Interviewer: The target is a proprotein convertase P-domain-containing protein from the bacterial family Micromonosporaceae, and the stretch shown may be just one domain of it. The binder is a nanobody, a single antibody domain. I number both chains straight along the sequences shown, not by an antibody scheme.
Target sequence: MTIATSASTPAGTYPVTVTGTGTSGTRSASYTLTVIDGPGGCSGSNGGDVPIQDVGPAALSTITIVGCDRAPSTSTKVAVTIVHSFRGDLLLDLVAPDGTAYRLKAASPYDSADNVNSTYTVNVSGESANGNWKLRAQDLFAQDTGYINTWTLTL
Starting nanobody: QVQLVESGGGLVQAGGSLRLSCAASGFTYEIIVMYWYRQAPGKEREWVAAILPENGYTRYADSVKGRFTISRDNAKNTVYLQMNSLKPEDTAVYYCNVGYLVGGEVQYGYWGQGTQVTVSA

This is the structural model for those sequences.
């Protein structure tokens, strides 16, 4: 028997129950499925769109890392795609499972390009690898809107 | 006790000028952006201008570009709005607001009382 996951299935541990039903009754077996993005469980991605509000609450997108057997590298990679009409308005952070924020991109009034398509390198080696990591985007100026499209975390 | 105090409003004829001030005090958090907003009677509050204290870069709503100039005095923690070529449709209560960092996230929760600007035809 083959169990498949989609690209949109979040990393994590999922109980899977297989049920067979026949004239003599129902039989079930339980399995544990662990979904890990990337080698060794130290990588993940999230392709779910998250709207970014003008001058409002931060947009948050979560990647859950499970089964990473090491500390994050000193060269952790955060690949980010954000659709936005003025990317210089955006403040981007990687938020570790303990809530510590690491600045990926400062707001830059000199950067009027529309979108973010960038890979950031950040040293988060002092953090625990496993847990909920968040990409946090805030728009500091009004009249430009967008959304987090996708991002990939490689610890 | 965080305070934002606006001043400088008043009555002016169309085509005239006013300069608004907003003094920010009591902030223990880093202020990374300063704003002017306005609210006309019966309308939603709308953004007018913004300035980054770090480098002085400015952004303006289309309705005020070329007529209004935002500036700041970092030593006084004060933001200004020079309003030229005023029109009756600029009549509103003008508010300042700041974006400040708490735990790395920008918060916007402090507003002043506002200052009334009235532009007569």
């Amino acid at each position: 028997m083959t169990i498949a996951t989609s690209a949109s299935t979040p990393a994590g541990t999922y109980p899977v129950t297989v049920t067979g039903t026949g004239t003599s009754g129902t039989r079930s077996a339980s399995y544990t499925l662990t979904v890990i993005d990337g080698p060794g469980g130290c990588s993940g991605s999230n392709g779910g769109d998250v709207p970014i509000q003008d001058v409002g609450p931060a947009a948050l997108s979560t990647i859950t890392i499970v089964g990473c057997d090491r500390a994050p590298s000193t060269s952790t990679k955060v690949a980010v795609t954000i659709v936005h009409s003025f990317r210089g308005d955006l403040l981007l952070d990687l938020v570790a499972p303990d809530g510590t924020a690491y600045r990926l991109k400062a707001a830059s009034p000199y950067d009027s390009a529309d979108n973010v398509n960038s890979t950031y390198t950040v040293n988060v080696s002092g953090e625990s690898a496993n847990g909920n990591w968040k990409l946090r985007a805030q728009d500091l100026f009004a009249q430009d809107t967008g959304y987090i499209n996708t991002w990939t975390l490689t610890l | 006790q965080v305070q934002l105090v606006e001043s400088g409003g008043g009555l002016v004829q169309a085509g005239g000028s006013l300069r608004l001030s907003c003094a920010a005090s009591g902030f223990t958090y880093e202020i990374i952006v300063m704003y002017w907003y306005r609210q006309a009677p019966g309308k939603e509050r709308e953004w007018v201008a913004a300035i980054l204290p770090e480098n002085g870069y400015t952004r303006y709503a289309d309705s005020v570009k070329g007529r209004f100039t935002i500036s700041r005095d970092n030593a006084k923690n004060t933001v200004y709005l020079q309003m030229n070529s005023l029109k009756p449709e600029d009549t509103a209560v003008y508010y300042c607001n700041v974006g400040y960092l708490v735990g790395g996230e920008v918060q916007y929760g402090y507003w002043g009382q506002g200052t009334q600007v009235t532009v007569s035809a």
What does the site on the target look like?

Designer: It is mostly loop, with an oily centre and charge around it. Target residues Leu140 and Phe141 form the greasy middle, and Pro109, Tyr110 and Phe86 lie close by. Val55 and Gly56 offer a small patch elsewhere in the site. The charge comes from Asp89 and Asp144 on one side and Arg136 on a strand, next to Gln138. All three of the nanobody's binding loops, CDR1, CDR2 and CDR3, make contact. One caution covers everything here: the structures are models, and every verdict on binding is a computed estimate that no experiment has tested.

Interviewer: I'm planning to introduce Y35M and Y57K together. In the starting design, Tyr35 in CDR1 packs against the target's Val55 and its side chain hydrogen-bonds to the backbone of Leu140. Tyr57 in CDR2 lies on Pro109 and Tyr110 and hydrogen-bonds to the backbone of Pro109. What happens to binding?

Designer: Predicted binding decreases sharply, so the starting design remains the running best. The model no longer settles on a trustworthy docked arrangement, so there are no new contacts to read. Both changes remove a tyrosine that combines an aromatic ring with a hydrogen bond, which probably hurts, but this mutant can't say which loss matters more.

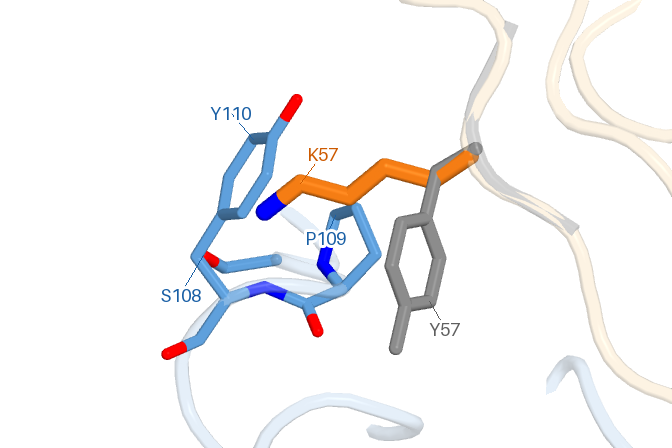
Close-up of Y57K laid onto the earlier design's pose, with the old side chain in gray, the new one in orange and target residues Ser108, Pro109 and Tyr110 in blue. Each close-up shows one of several predicted models, with close polar atoms joined by dashes; some don't hold up in repeat predictions, and the text doesn't count them.

Interviewer: Tell me whether the G103V variant is predicted to gain or lose affinity for the target. Gly103 is in CDR3 and only grazes the target's Ala101 and Arg136.

Designer: Neither; predicted affinity is about the same, and the change is not carried forward. Val103 touches the target just as lightly, now near Gly99 and Arg136. A small oily side chain seems to find little to hold here.

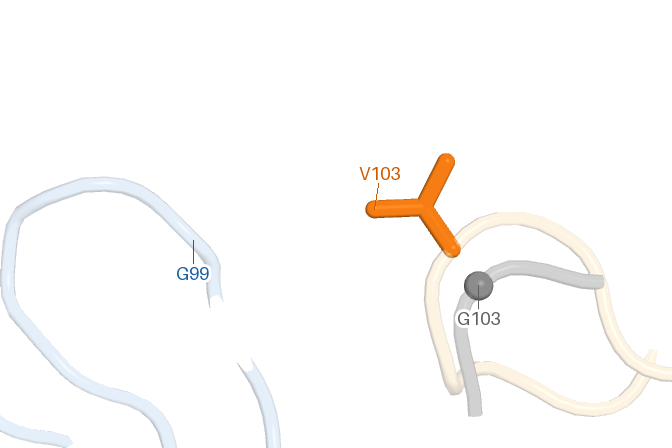
Close-up of G103V beside target residue Gly99.

Interviewer: I wonder if you could help me understand the effect of V33I on how well the binder recognises the target. Val33 sits in CDR1 and makes only slight contact with Leu140 and Phe141.

Designer: Recognition is predicted to improve, and V33I joins the running best. Ile33 now packs properly against the target's Phe141. The likely reason is size: isoleucine is slightly larger than valine and just as oily, which suits a greasy patch. The gain comes even though binder Arg59 loses its salt bridge with Asp144 in this model.

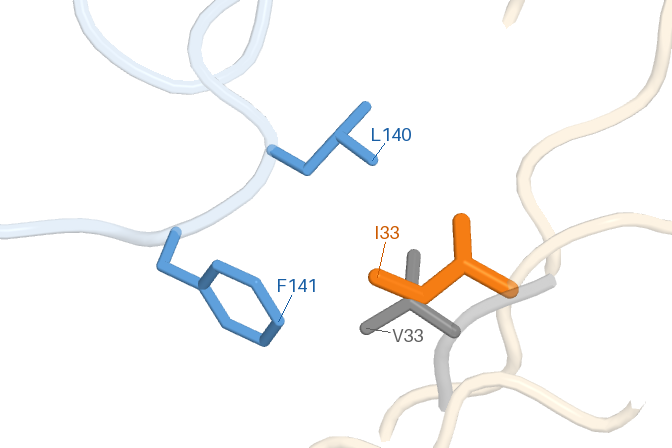
Close-up of V33I with target residues Leu140 and Phe141.

Interviewer: Is R59V an upgrade over the running best for binding? Arg59, in CDR2, packs on the target's Phe86 and Phe141 and forms a salt bridge with Asp89.

Designer: No, it's predicted to be a downgrade, and a large one, so Arg59 stays. The modelled complex loses any dependable pose. Valine is oily but short and uncharged, so it can't replace the salt bridge, and that is the probable cause. As the only change in this mutant, it points squarely at Arg59.

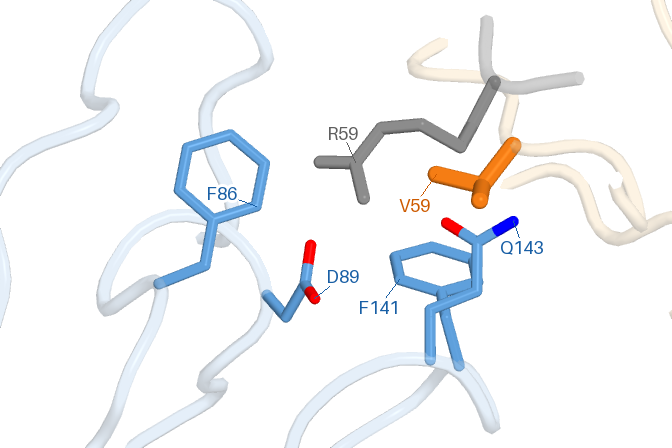
Close-up of R59V with target residues Phe86, Asp89, Phe141 and Gln143.

Interviewer: Would it be possible for you to tell me how binding shifts, if at all, with Y57H and Y108D together? In the running best, Tyr57 packs on the target's Ser108, Pro109 and Phe141, while Tyr108 in CDR3 covers Val55 and Gly56.

Designer: It is predicted to shift downward, a long way, and neither change is kept. Again no reliable docked arrangement emerges. A charged aspartate is a poor match for the patch at Val55, and histidine is smaller than tyrosine. Either could contribute, and the pair doesn't separate them.

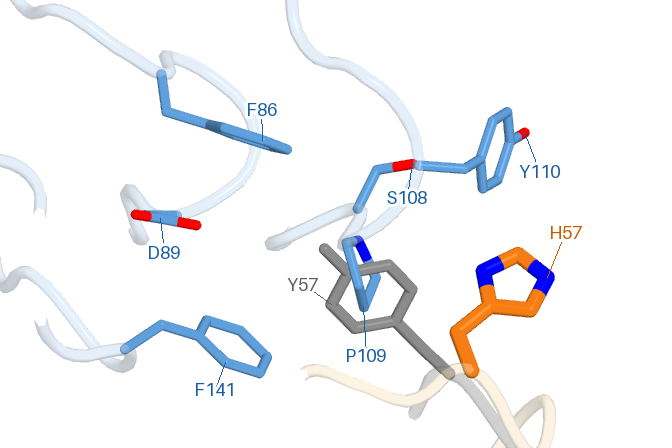
Close-up of Y57H with target residues Phe86, Asp89, Ser108, Pro109, Tyr110 and Phe141.

Interviewer: I'm planning to introduce Y29E in CDR1 with G103N in CDR3. Tyr29 has no steady contact with the target, and Gly103 only brushes Gly99 and Arg136. What happens to binding?

Designer: Predicted binding increases, and both changes enter the running best. Yet Glu29 still has no steady contact, and Asn103 merely skims Ala101 and Arg136. Elsewhere, binder Ile32 packs on the target's Leu140 again, as it does in the starting design. The direct contacts don't really explain the gain, and neither change can claim it alone.

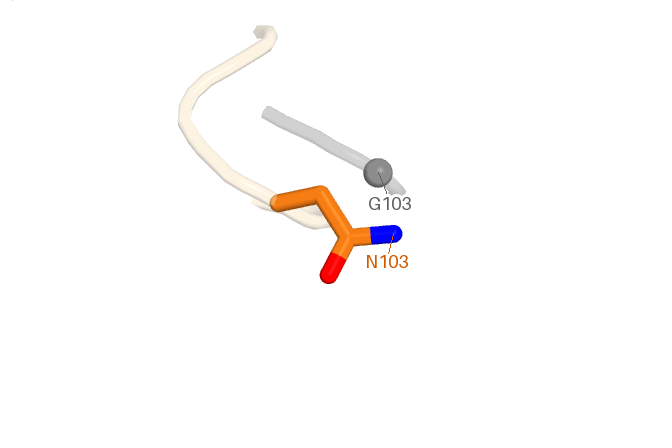
Close-up of G103N, where no target residue is close enough to be drawn.

Interviewer: Tell me whether the I33F, Y35M variant is predicted to gain or lose affinity for the target. Ile33 now packs on Leu140 and Phe141. Tyr35 still packs on Val55 and hydrogen-bonds to the backbone of Leu140.

Designer: It loses a great deal of predicted affinity, so Ile33 and Tyr35 both stay. The model offers no pose worth trusting. Phenylalanine may be too bulky for the space at position 33, and methionine lacks tyrosine's hydroxyl, but the two effects can't be told apart.

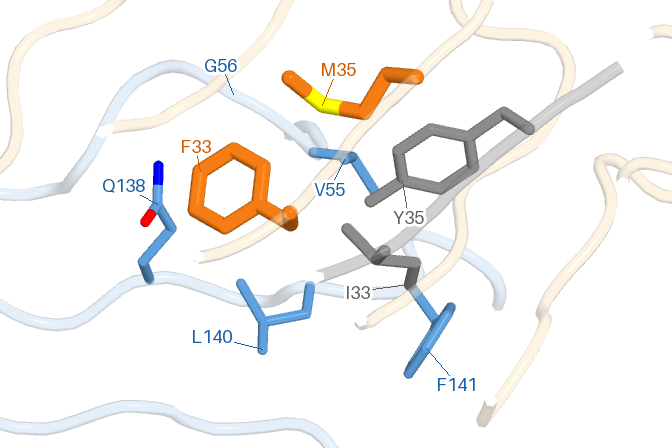
Close-up of I33F and Y35M with target residues Val55, Gly56, Gln138, Leu140 and Phe141.

Interviewer: I wonder if you could help me understand the effect of Y57G on how well the binder recognises the target. Tyr57 packs on Pro109, Tyr110 and Phe141, and its side chain hydrogen-bonds to the backbone of Pro109.

Designer: Recognition is predicted to suffer, so the change is dropped. Gly57 leaves only faint contact with Pro109 and Tyr110. The neighbouring binder residue Thr58 gains a backbone hydrogen bond to Tyr110, but Ile32 loses its packing on Leu140. Glycine has no side chain to fill the space or make the bond, which probably accounts for the loss. Here Tyr57 is tested by itself.

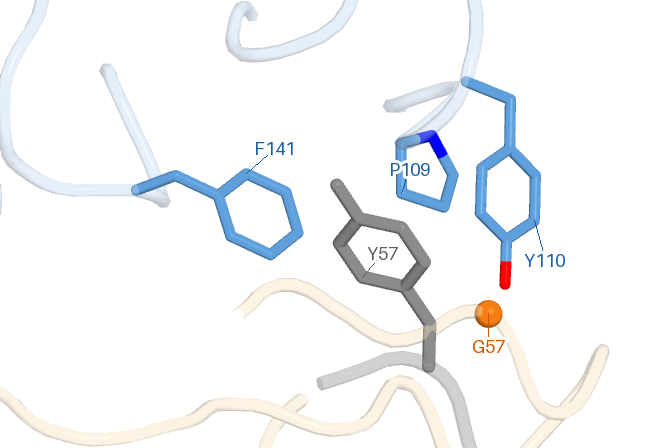
Close-up of Y57G with target residues Pro109, Tyr110 and Phe141.

Interviewer: Is L52P with R59I an upgrade over the running best for binding? Both are in CDR2. Leu52 packs on Pro109 and Phe141. Arg59 packs on Phe86 and Phe141, pairs with Asp89 and hydrogen-bonds to the backbone of Pro109.

Designer: No, it's predicted to be a steep downgrade, and the running best is unchanged. The docked arrangement can't be trusted. Isoleucine drops the positive charge just as valine does at position 59, so that loss is a likely contributor. What proline does at position 52 remains unknown.

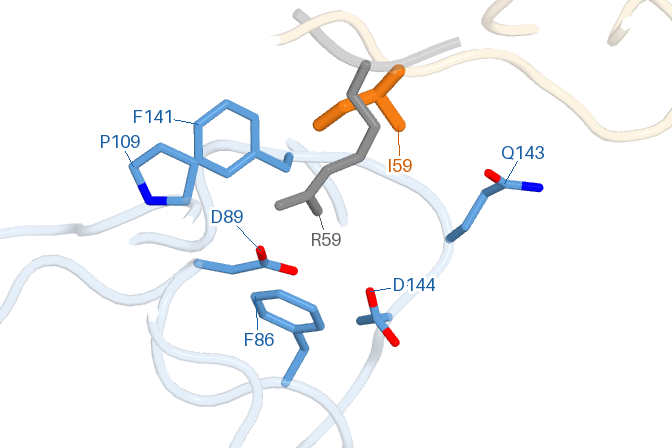
Close-up of R59I with target residues Phe86, Asp89, Pro109, Phe141, Gln143 and Asp144.

Interviewer: Would it be possible for you to tell me how binding shifts, if at all, with I33L and Y108H? Ile33 packs on Leu140 and Phe141, and Tyr108 on Val55 and Gly56.

Designer: It is predicted to shift downward, and neither change is kept. Leu33 holds the same two target residues, while His108 keeps Val55 but gives up Gly56. Arg59 regains its salt bridge with Asp144, but Ile32 loses Leu140 and Gly104 loses a backbone hydrogen bond to Arg136. Histidine's smaller, more polar ring may cover the patch less well, though the pairing leaves that open.

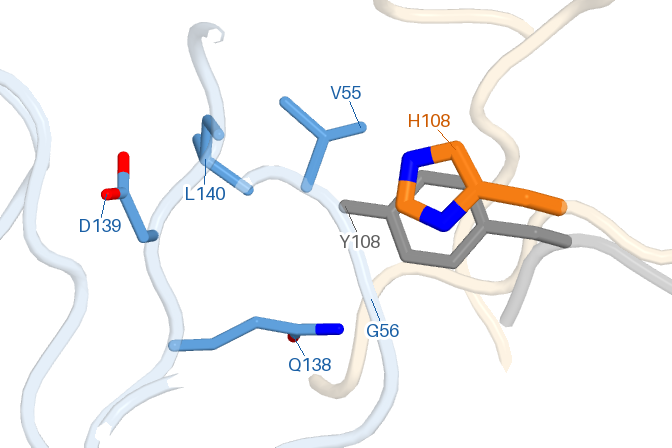
Close-up of Y108H with target residues Val55, Gly56, Gln138, Asp139 and Leu140.

Interviewer: I'm planning to introduce G104L. Gly104, in CDR3, has no side chain, but its backbone hydrogen-bonds to the target's Arg103 and Arg136. What happens to binding?

Designer: Predicted binding increases, and G104L is carried forward. Leu104 packs on the target's Ala101, Tyr102 and Arg103 and keeps the backbone hydrogen bond to Arg103, though not the one to Arg136. Beside it, Asn103's side chain now hydrogen-bonds to the backbones of Gly99 and Ala101. The likely reason is that leucine adds an oily surface where glycine has none.

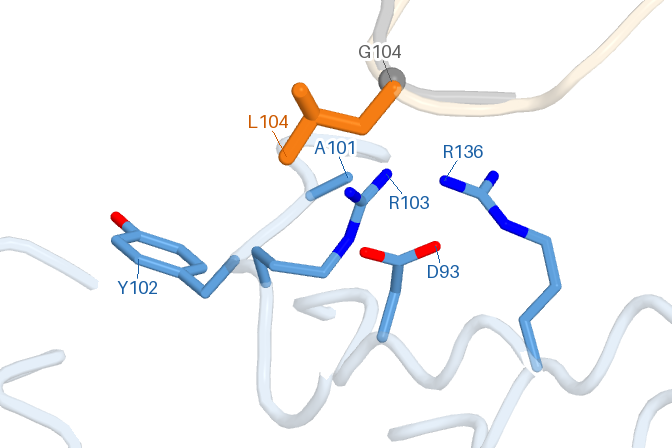
Close-up of G104L with target residues Asp93, Ala101, Tyr102, Arg103 and Arg136.

Interviewer: Tell me whether the N55D, Q107L variant is predicted to gain or lose affinity for the target. Asn55 in CDR2 just grazes Pro109, and Gln107 in CDR3 has no steady contact.

Designer: It gains predicted affinity, and both changes join the running best. The contacts give little clue why: Asp55 only skims Tyr110, and Leu107 still doesn't steadily touch the target. The credit belongs to the pair, with the cause left open.

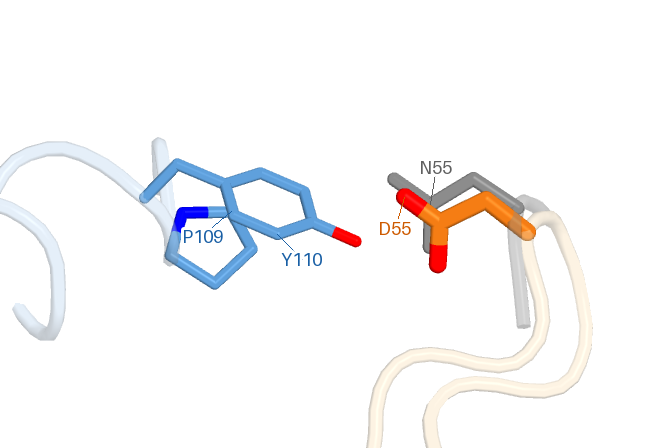
Close-up of N55D with target residues Pro109 and Tyr110.

Interviewer: I wonder if you could help me understand the effect of A50L and Y57E on how well the binder recognises the target. Both are in CDR2. Ala50 packs on Phe141. Tyr57 packs on Pro109, Tyr110 and Phe141, and hydrogen-bonds to the backbone of Pro109.

Designer: Recognition is predicted to suffer badly, so both changes are left out. Leu50 stays on Phe141. Glu57 still packs on Pro109 and Tyr110, but it loses Phe141 and the hydrogen bond, and Ile32 comes away from Leu140. Swapping an aromatic ring for a charged chain is a plausible cause, though leucine's extra bulk at position 50 could also contribute.

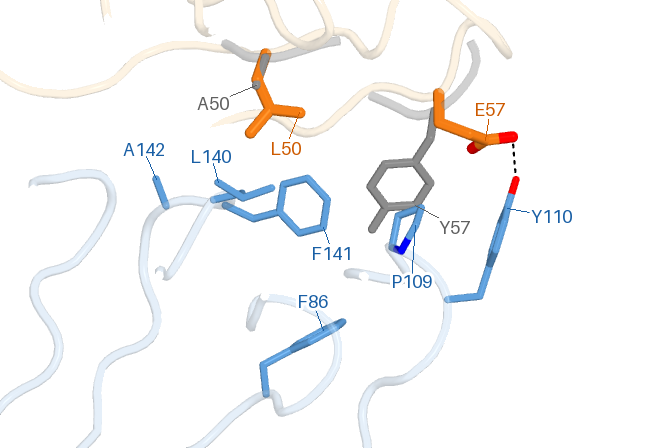
Close-up of Y57E and A50L with target residues Phe86, Pro109, Tyr110, Leu140, Phe141 and Ala142.

Interviewer: Is Y57I with R59Q an upgrade over the running best for binding? Tyr57 has the contacts just described, and Arg59 packs on Phe86 and Phe141 with salt bridges to both Asp89 and Asp144.

Designer: No, it's predicted to be a severe downgrade, and both original residues stay. Ile57 keeps Pro109 and Tyr110 but loses Phe141 and the hydrogen bond. Gln59 keeps only Phe141. Glutamine is polar but uncharged, so both salt bridges go, which probably costs a lot. The share due to Ile57 can't be separated.

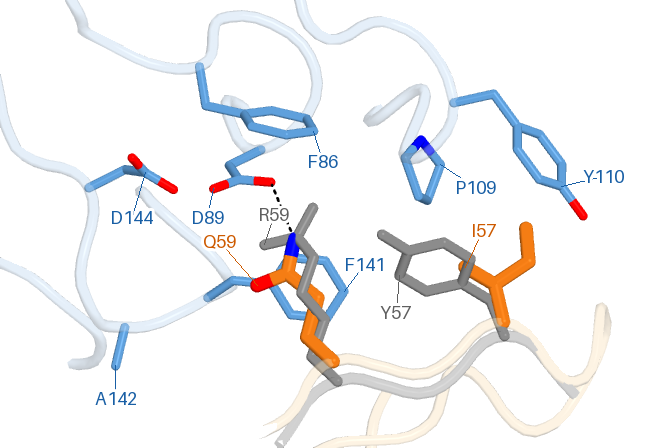
Close-up of R59Q and Y57I with target residues Phe86, Asp89, Pro109, Tyr110, Phe141, Ala142 and Asp144.

Interviewer: Would it be possible for you to tell me how binding shifts, if at all, with Y108I? Tyr108 still packs on Val55 and Gly56.

Designer: It is predicted to shift downward, so Tyr108 stays. Ile108 holds Val55 but loses Gly56, and the nearby Val106 no longer packs on Gln138. Isoleucine is oily but smaller than tyrosine and has no ring, so it probably covers less of the patch. This time position 108 is changed alone.

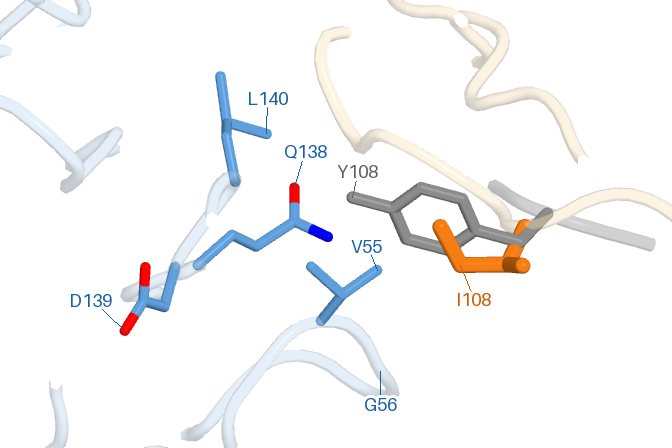
Close-up of Y108I with target residues Val55, Gly56, Gln138, Asp139 and Leu140.

Interviewer: I'm planning to introduce E105T. Glu105, in CDR3, packs on the target's Arg136 and forms a salt bridge with it. What happens to binding?

Designer: Predicted binding decreases, and Glu105 is retained. Thr105 still manages a hydrogen bond to Arg136, but the packing and the salt bridge are gone. Threonine is shorter and carries no charge, so it is likely a weaker partner for an arginine.

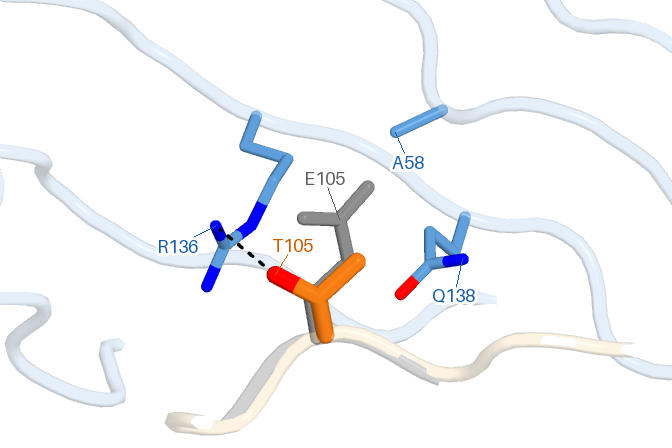
Close-up of E105T with target residues Ala58, Arg136 and Gln138.

Interviewer: Tell me whether the V106W variant is predicted to gain or lose affinity for the target. Val106, in CDR3, packs on Gln138 and Leu140, and its backbone hydrogen-bonds to Gln138.

Designer: It loses affinity heavily in the prediction, and Val106 stays. No dependable pose remains. Tryptophan is far larger than valine, so the likeliest problem is that it doesn't fit.

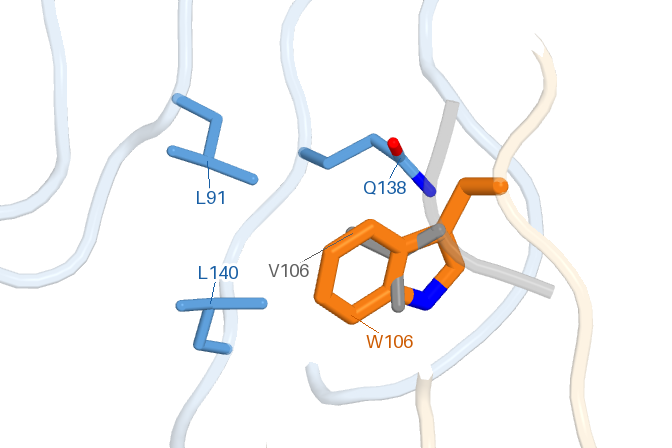
Close-up of V106W laid onto the earlier design's pose, with target residues Leu91, Gln138 and Leu140.

Interviewer: Which design stands as the best overall, and how does it compare with the start?

Designer: It is the one carrying Y29E, V33I, N55D, G103N, G104L and Q107L, and it is predicted to bind far better than the starting design.
Final nanobody: QVQLVESGGGLVQAGGSLRLSCAASGFTEEIIIMYWYRQAPGKEREWVAAILPEDGYTRYADSVKGRFTISRDNAKNTVYLQMNSLKPEDTAVYYCNVGYLVNLEVLYGYWGQGTQVTVSA

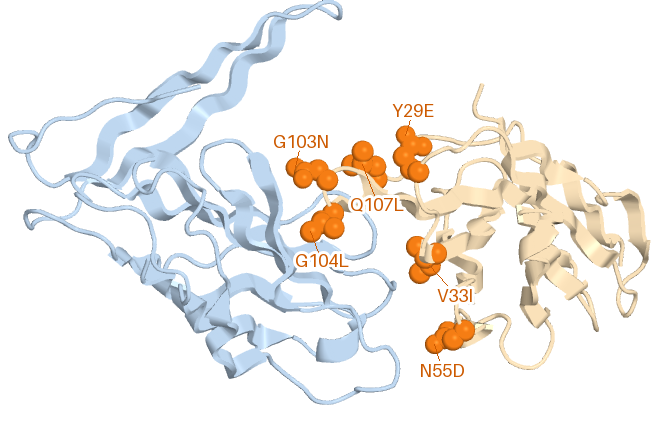
The whole final complex, with the target in pale blue, the binder in pale orange and the side chains that differ from the start as orange spheres.

Interviewer: So what does this target want from a binder?

Designer: The predictions favor a few firm anchors. Position 59 needs a long, positively charged side chain for Asp89 and Asp144: valine alone fails badly, and isoleucine and glutamine fail in pairs. Position 57 favors tyrosine, for its ring and its hydrogen bond to Pro109. Glycine alone is worse, and lysine, histidine, glutamate and isoleucine all sit in losing pairs. Position 108 also favors tyrosine, over Val55 and Gly56, and isoleucine alone is worse there.

In CDR3, position 105 wants a negative charge facing Arg136, position 106 a compact oily residue, and position 104 an oily side chain such as leucine. In CDR1, isoleucine beats valine at position 33, while leucine and phenylalanine appear only in losing pairs. Tyr35 looks worth keeping, though methionine there is never tested alone.

What to avoid is trading away the charges at 59 and 105, shrinking the tyrosines, or forcing bulk in at 106. The benefits seen with Y29E and G103N, and with N55D and Q107L, belong to pairs, so they are weaker lessons about any single position.